Student: The target is inorganic pyrophosphatase from Verrucomicrobiota.

Target sequence: MSLVNRIPIGKESPDVINCIIEIPKDTNAKYEYDEDLDIFRLNRCLYSSMRYTSSYGFIPQTFALDNDPLDIVIYNNIPIQTGTLVEVKPIAVLDMTDNGDEDYKIVGVPTSQVREYKSLRDLDAHWVTTTANFFSHYKSLENKEVEVKGWLSKTAAKKIINNAHRRWCDLLHNG

Starting minibinder: MSEEQRRYIASALRLFLQDVEDELEKIEEENDGEDAEELKAAYIAKAKERYVEFAEELEEAFQ

The predicted pose of the binder on its target:
């Protein structure tokens, strides 16, 4: 059984959730979880000179509208290794589309952090702007139409997570 | 600064204002009359100062 199904979303979802890291902060290597093989694969390197501003991964036991797990970025200062399970509090969403399709990025803060972050305004303003800019442009040389619409609240993040978890439950119920 | 950059900065500032409104509602729910008005006024004064600071920090990231 794949990590998407085997790893629980977390007992305190959506206030506290688990996520699994795919791509460490500061790399251009696009690692992706291969659900059929239950292993992480190097898909490609980003063609641009840009690097992921945060460690990036997915939330287990969720399905977005495209039936992939929800994406998440982790606010912290160090890269987190591919395959690492991290417990986080969701605090915001980057609202964006990829070729017209919804492509939310949940923003999570590790529960292991001593400093408490409650909302986007508690984060480093430089990180807020550079992260939005990264996702606006990281596929610019790949002929993809990416549009970053802006930021959504913690309340929106929790609703999106709950809806995606319910979709996962419904699909698993049929199987 | 590009139109898209202005858009996501504006959205971050909109969330800041939503957080302020939520806190003002909480103050109103938890306090009576003159106490609520005094606490709200103090909070608004601090929030105005932080809002300007945060807006400047967000814009400076593109310089």
């Amino acid at each position: 059984m794949s990590l998407v199904n085997r790893i629980p979303i977390g007992k305190e979802s959506p206030d506290v959730i688990n996520c699994i890291i795919e791509i460490p902060k500061d790399t251009n290597a696009k690692y992706e979880y291969d659900e059929d093989l239950d292993i992480f694969r190097l898909n490609r390197c980003l063609y641009s000179s840009m690097r992921y501003t945060s460690s990036y991964g997915f939330i287990p036991q969720t399905f977005a509208l495209d039936n992939d797990p929800l994406d998440i970025v982790i606010y912290n200062n160090i890269p987190i290794q591919t395959g690492t399970l991290v417990e986080v509090k969701p605090i915001a969403v980057l609202d964006m589309t990829d070729n017209g399709d919804e492509d939310y990025k949940i923003v999570g803060v590790p529960t292991s952090q001593v400093r408490e972050y409650k909302s986007l305004r508690d984060l480093d303003a430089h990180w807020v702007t550079t992260t939005a800019n990264f996702f606006s442009h990281y596929k610019s040389l790949e002929n993809k139409e990416v549009e970053v619409k802006g930021w959504l609240s913690k309340t929106a993040a929790k609703k999106i997570i709950n809806n995606a978890h319910r979709r996962w439950c419904d699909l698993l119920h049929n199987g | 600064m590009s139109e898209e950059q202005r858009r996501y900065i504006a959205s971050a500032l909109r969330l800041f204002l939503q957080d302020v409104e939520d806190e003002l509602e909480k103050i109103e729910e938890e306090n009576d009359g003159e106490d609520a008005e005094e606490l709200k006024a103090a909070y608004i004064a601090k929030a105005k100062e932080r809002y300007v600071e945060f807006a400047e920090e967000l814009e400076e990231a593109f310089q």

Tutor: Every structure here is a prediction, and every binding outcome is computed from those structures rather than measured.

Student: The binder's Leu15, on helix 1, rests against the target's Trp151, Leu152 and Ser153. What does L15M do?

Tutor: It is predicted to be deleterious, so the starting design remains the incumbent, the best design so far. The variant has no reliable modelled pose from which to read new contacts. Methionine is also hydrophobic, but its longer, more flexible chain may fit this spot less well.

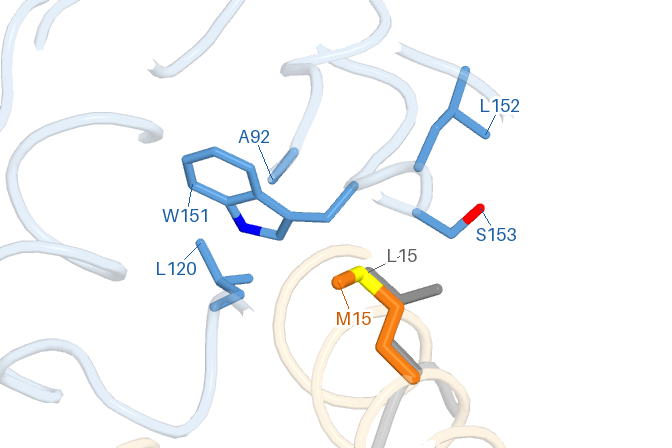
L15M with target residues Ala92, Leu120, Trp151, Leu152 and Ser153; close-ups show the old side chain in gray, the new one in orange and the target's residues in blue. Each close-up shows one of several predicted models, with close polar atoms joined by dashes; the text counts only contacts that most of the models share.

Student: The binder's Asp19 hydrogen-bonds to the target's Ser119 and lies against its Arg121, forming a salt bridge. How does D19E fare?

Tutor: Computed binding goes down, and aspartate stays. The model cannot place this variant with confidence. Since the charge is unchanged, the extra methylene may carry the carboxylate beyond its best position.

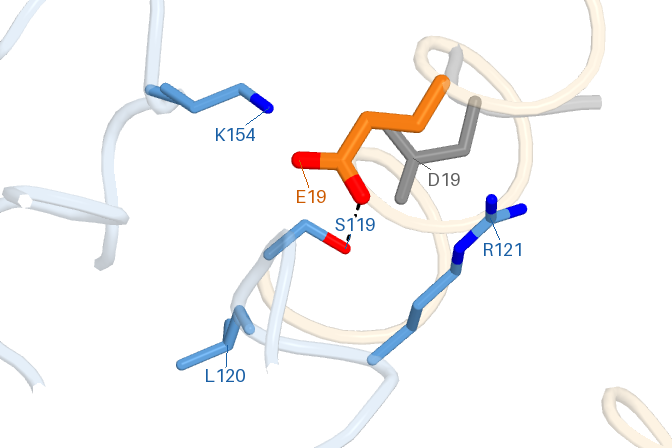
D19E with the target's Ser119, Leu120, Arg121 and Lys154.

Student: On binder helix 2, Leu58 touches the target's Ala125, Val128 and Thr129. What about L58K?

Tutor: That replacement is predicted to diminish binding and is dropped. No dependable pose emerges, but lysine would bring a charge onto a largely nonpolar stretch of target helix, probably shedding water without finding a compensating partner.

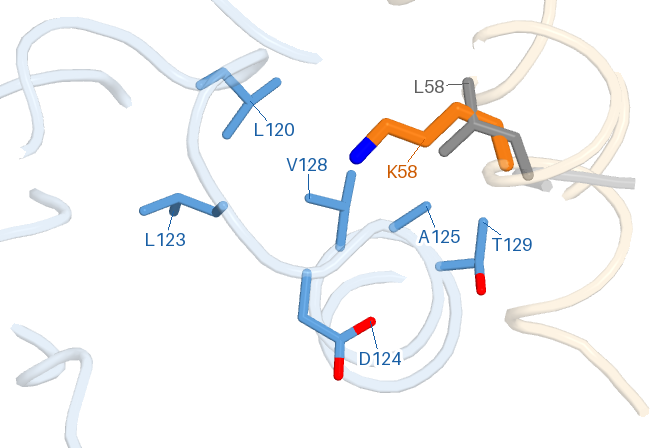
L58K laid onto the earlier design's pose, with target residues including Ala125, Val128 and Thr129.

Student: Back at the binder's Leu15, beside target residues Trp151 to Ser153, what happens with L15Y?

Tutor: Computed binding falls, so the incumbent stands. The variant's placement is uncertain. Taken with methionine, the result suggests that this site has little room for a side chain longer than leucine.

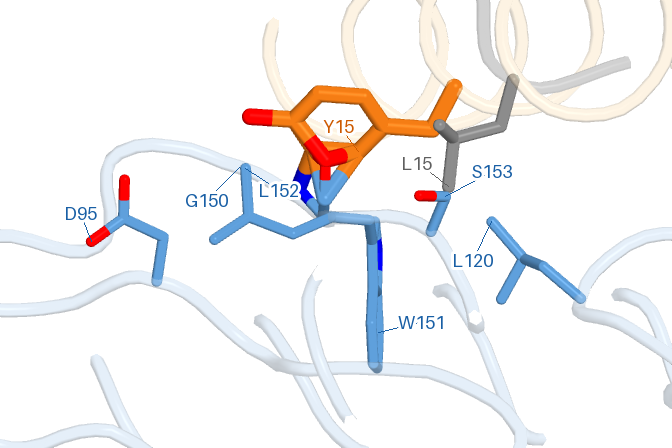
L15Y with target residues including Leu120, Trp151, Leu152 and Ser153.

Student: Ala47, on binder helix 2, has no consistent contact with the target. What does A47S do?

Tutor: It is predicted to be beneficial, and this variant becomes the incumbent. Ser47 has no consistent contact either. Elsewhere, the binder's Glu4 gains a hydrogen bond to the backbone of target Val148, and its Arg7 gains a salt bridge to target Glu147. Binder Leu58 trades packing against target Thr129 for a backbone hydrogen bond, while binder Tyr8 loses its hold on target Asn133. A subtle shift in seating is possible, but the contacts give no direct explanation.

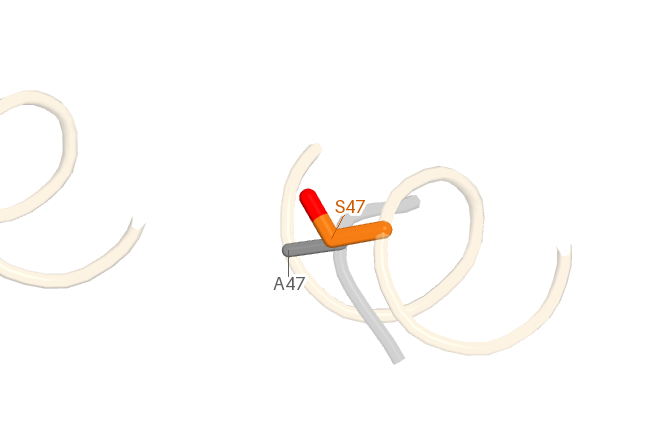
A47S, with no target residue near enough to be drawn.

Student: The binder's Glu4 now hydrogen-bonds to the target's Ser136 and to the backbone of its Val148, also leaning on that valine. And E4L?

Tutor: Computed binding goes down sharply, and glutamate is kept. There is no trustworthy pose to inspect. Leucine's side chain cannot form hydrogen bonds, and a purely nonpolar group may be poorly suited to this polar patch.

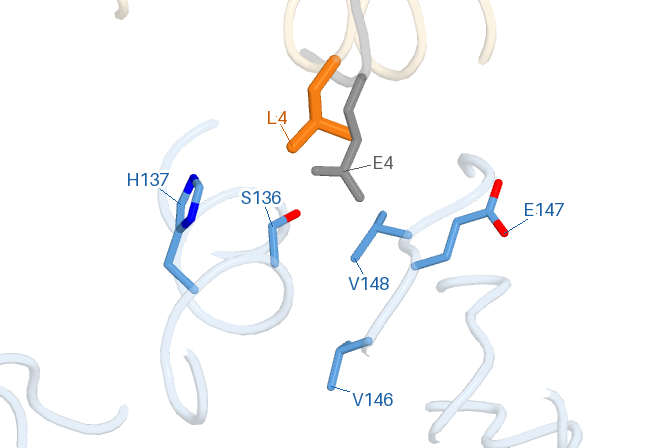
E4L with the target's Ser136, His137, Val146, Glu147 and Val148.

Student: Phe62, near the end of binder helix 2, lies against the target's Thr129 and Asn133. What comes of F62A?

Tutor: It is predicted to boost binding greatly, and it joins A47S in the incumbent. Ala62 only grazes target Thr129, while the neighbouring binder Ala61 gains contact with target His126. The ring was probably an awkward match for those polar side chains, and removing it may let the helices settle together. A residue can touch the target and still be a burden.

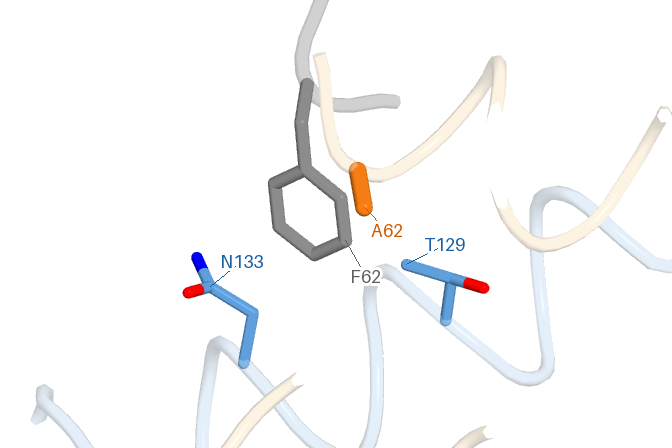
F62A with the target's Thr129 and Asn133.

Student: From that binder Ala62, just brushing target Thr129, what does A62Y do?

Tutor: The replacement is predicted to be strongly deleterious, so alanine stays. Tyrosine meets the target's Thr129 and Asn133 as phenylalanine did. Both rings fare much worse than alanine, with or without a hydroxyl, which points to bulk as the problem.

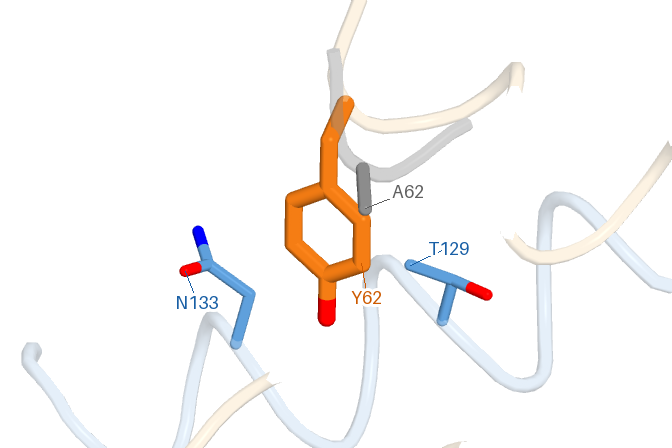
A62Y with the target's Thr129 and Asn133.

Student: Ala12, on binder helix 1, makes only glancing contact with the target's Leu120, Val128 and Trp151. How about A12G?

Tutor: Computed binding drops steeply, and the incumbent is unchanged. The variant cannot be placed reliably. Glycine removes the methyl group facing this hydrophobic cluster and also tends to destabilize helices, so either effect could contribute.

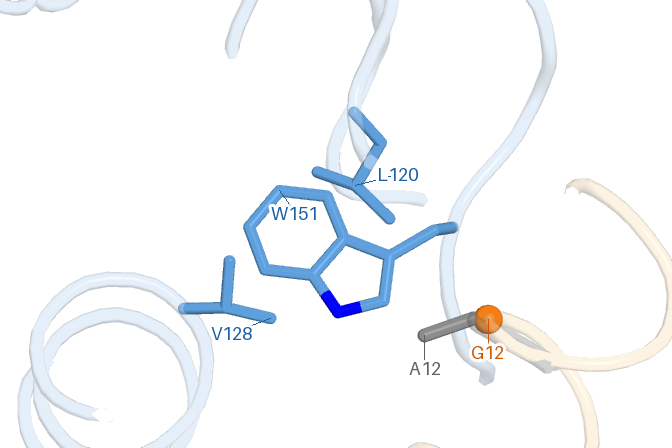
A12G with the target's Leu120, Val128 and Trp151.

Student: The binder's Leu58 sits against target Ala125 and Val128, with a backbone hydrogen bond to target Thr129. What happens with L58Y?

Tutor: It is predicted to diminish binding severely, so leucine remains. Tyr58 rests on target Thr129 and leaves the other partners. The binder's Arg50 gains hydrogen bonds to the target backbone at Arg121 and Leu123, and its Glu57 meets target Ala125. However, binder Asp19 loses its salt bridge to target Arg121, and binder Ala61 leaves target His126. The ring seems to shift the helix. Together with lysine, this suggests a site for a moderately sized aliphatic side chain.

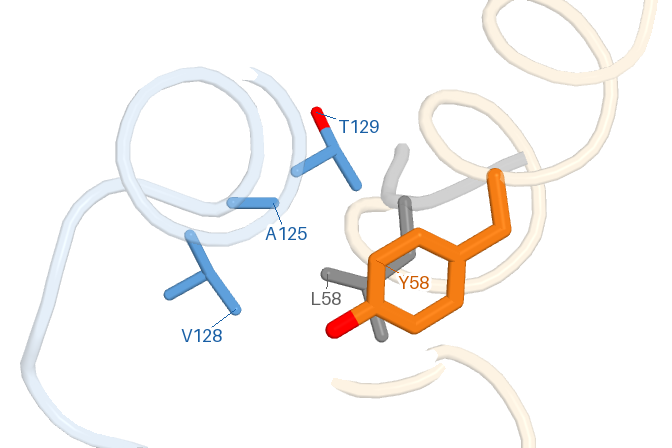
L58Y with the target's Ala125, Val128 and Thr129.

Student: The binder's Leu15 still touches target Trp151, Leu152 and Ser153. What does L15A give?

Tutor: Computed binding goes up, and the incumbent now carries A47S, F62A and L15A. Ala15 keeps contact with target Trp151 and Leu152. The binder's Ala12 settles against target Trp151, its Gln18 reaches target Ser153, and its Glu4 hydrogen-bonds to target His137 in place of the Val148 backbone. Binder Arg7 loses its links to target Glu147 and Lys149. A small side chain plausibly lets helix 1 approach the target's strand more closely, which also fits the methionine and tyrosine results.

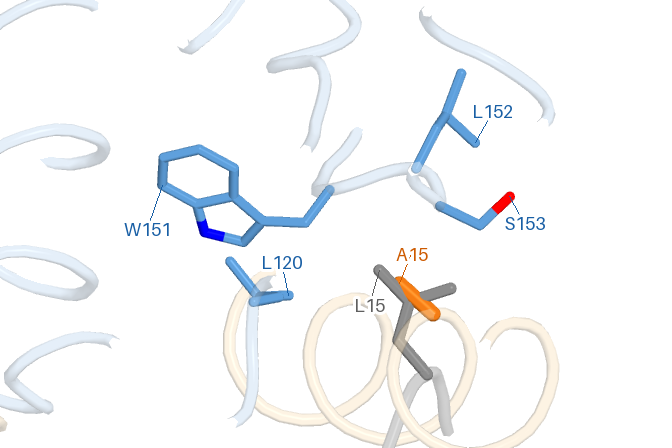
L15A with the target's Leu120, Trp151, Leu152 and Ser153.

Student: With the binder's Ala12 now against target Trp151, how does A12M fare?

Tutor: It is predicted to be highly deleterious and is not kept. Methionine only skims the target's Leu120, Val128 and Trp151. The binder's Tyr8, Phe16 and Tyr43 pick up packing contacts, but its Glu4 and Arg7 lose hydrogen bonds to target His137 and Val148, respectively, and its Leu58 leaves target Val128. The longer chain may act as a wedge between the proteins.

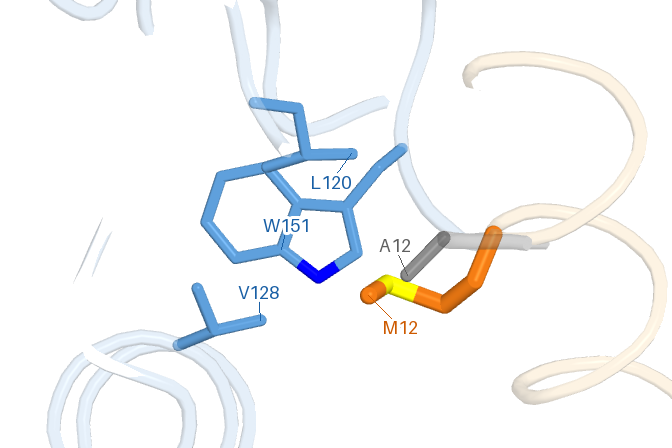
A12M with the target's Leu120, Val128 and Trp151.

Student: Asp22, further along binder helix 1, hydrogen-bonds to the target's Thr155. What about D22T?

Tutor: Computed binding declines, so aspartate is retained. Threonine still bonds to target Thr155, while binder Ala15 shifts from target Trp151 to Ser153. Those contacts leave the cause unclear; the lost charge or the lower helix propensity of a beta-branched residue could matter.

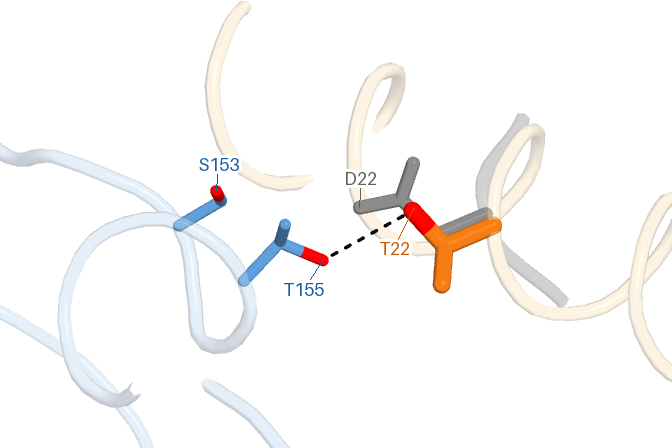
D22T with the target's Ser153 and Thr155.

Student: Ser11, on binder helix 1, lies over the target's Gly150 and hydrogen-bonds to the backbone of its Trp151. What does S11W do?

Tutor: This replacement is predicted to diminish binding greatly, and serine stays. Tryptophan spreads over the target's Ala132, Val148, Lys149 and Gly150 but lacks serine's hydrogen bond. The binder's Tyr8 and Asp22 gain bonds to target Asn133 and Ser153, respectively. Meanwhile its Glu4 and Arg7 lose theirs to target Ser136 and Val148, and its Ala12 parts from target Trp151. The broad ring probably pushes the helix out of its close fit along the strand.

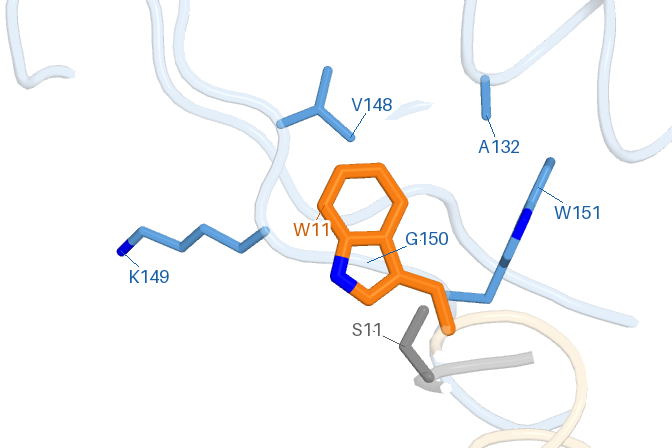
S11W with the target's Ala132, Val148, Lys149, Gly150 and Trp151.

Student: And S11A, at that same binder serine beside target Gly150 and Trp151?

Tutor: Computed binding goes down, leaving the incumbent in place. Alanine still touches target Gly150, but the bond to the Trp151 backbone is gone. No other contacts change, so this is fairly clean evidence that the hydroxyl contributes and that small size alone is insufficient.

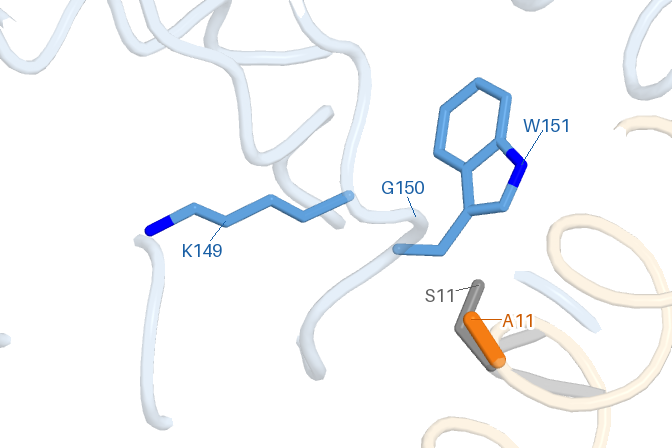
S11A with the target's Lys149, Gly150 and Trp151.

Student: What happens when A12W replaces the binder alanine that rests on target Trp151?

Tutor: Computed binding falls a long way, and alanine is kept. Trp12 contacts the target's Leu120 and Val128 instead. On binder helix 2, Tyr43 swaps its hydrogen bond to target Arg121 for packing, Lys46 meets that same arginine, and Arg50 forms a salt bridge with target Asp122. The binder's Leu58 and Ala61 lose target Val128 and His126, respectively. The ring appears to displace that helix. Given glycine and methionine too, a methyl group seems to be about what this space holds.

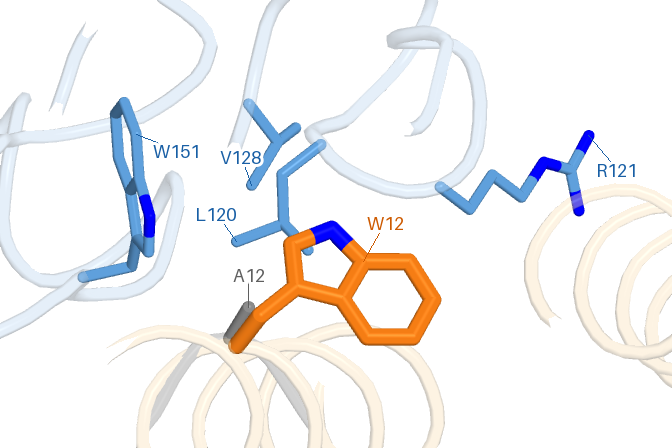
A12W with the target's Leu120, Arg121, Val128 and Trp151.

Student: The binder's Glu4 currently hydrogen-bonds to the target's Ser136 and His137. How does E4H turn out?

Tutor: It is predicted to be neutral, so the incumbent keeps glutamate. His4 makes no lasting target contact. Binder Arg7 regains its salt bridge to target Glu147, and binder Ala15 loses contact with target Trp151. Glutamate's hydrogen bonds therefore look dispensable, or at least replaceable. Leucine's poor result may owe more to its nonpolar character, although it arose in an earlier incumbent.

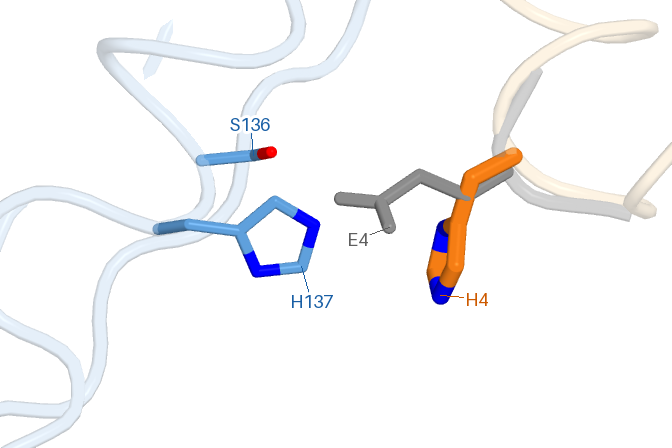
E4H with the target's Ser136 and His137.

Student: What about S11F, where the binder's serine touches target Gly150 and bonds to the backbone of target Trp151?

Tutor: It is predicted to be strongly deleterious and is set aside. No convincing pose is found. Like tryptophan, phenylalanine removes the hydroxyl and adds bulk, which may explain why both rings cost more than alanine does.

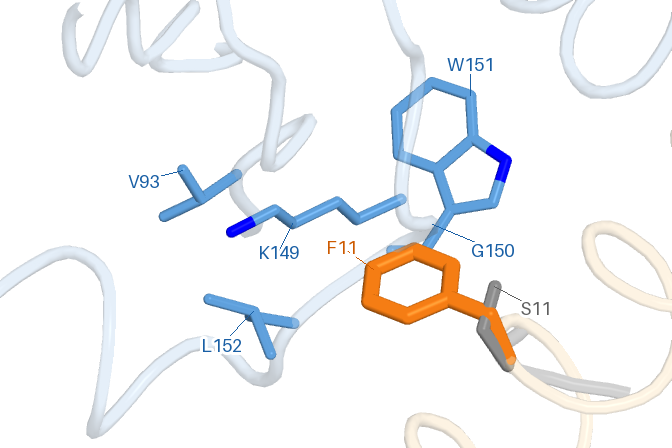
S11F laid onto the earlier design's pose, with the target's Val93, Lys149, Gly150, Trp151 and Leu152.

Student: Which design is best overall?

Tutor: The incumbent with L15A, A47S and F62A. Its computed binding is far better than the starting design's, and its interface is predicted with confidence.

Final sequence: MSEEQRRYIASALRAFLQDVEDELEKIEEENDGEDAEELKAAYIAKSKERYVEFAEELEEAAQ

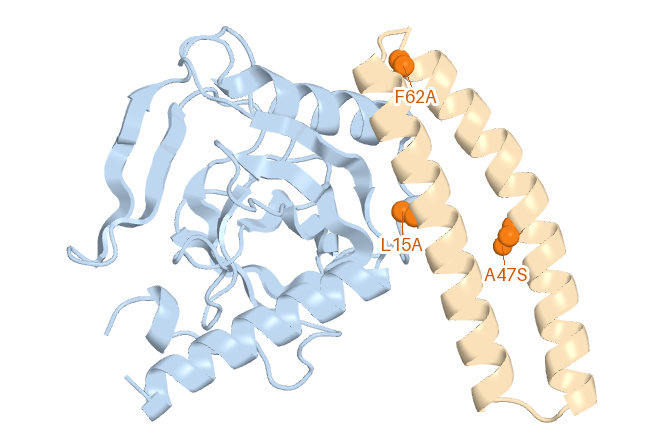
The whole final complex, with the target in pale blue, the binder in pale orange and the side chains that differ from the start as orange spheres.

Student: So what does this target want from a binder?

Tutor: The predictions favor small side chains where binder helix 1 meets the target strand around Gly150 and Trp151: serine at 11 for its hydrogen bond to the backbone, and alanine at 12 and 15. Further along, they prefer the binder's Asp19 to glutamate and its Asp22 to threonine. In the final model, these bond to the target's Lys154 backbone and Thr155, respectively. Binder position 4 accepts polar glutamate or histidine.

On binder helix 2, they favor leucine at 58, against target Ala125 and Val128, and alanine at 62. Serine is preferred to alanine at 47, and in the final model it joins the binder's Tyr43 and Arg50 in hydrogen-bonding to target Arg121. The binder's Arg7, Tyr8, Phe16, Gln18, Phe54 and Ala61 also line the interface, though no variant tests them.

The predictions argue against aromatic rings at binder positions 11, 12, 15, 58 and 62, methionine at 12 or 15, glycine at 12, lysine at 58 and leucine at 4. Overall, they favor a close fit of compact side chains over added bulk.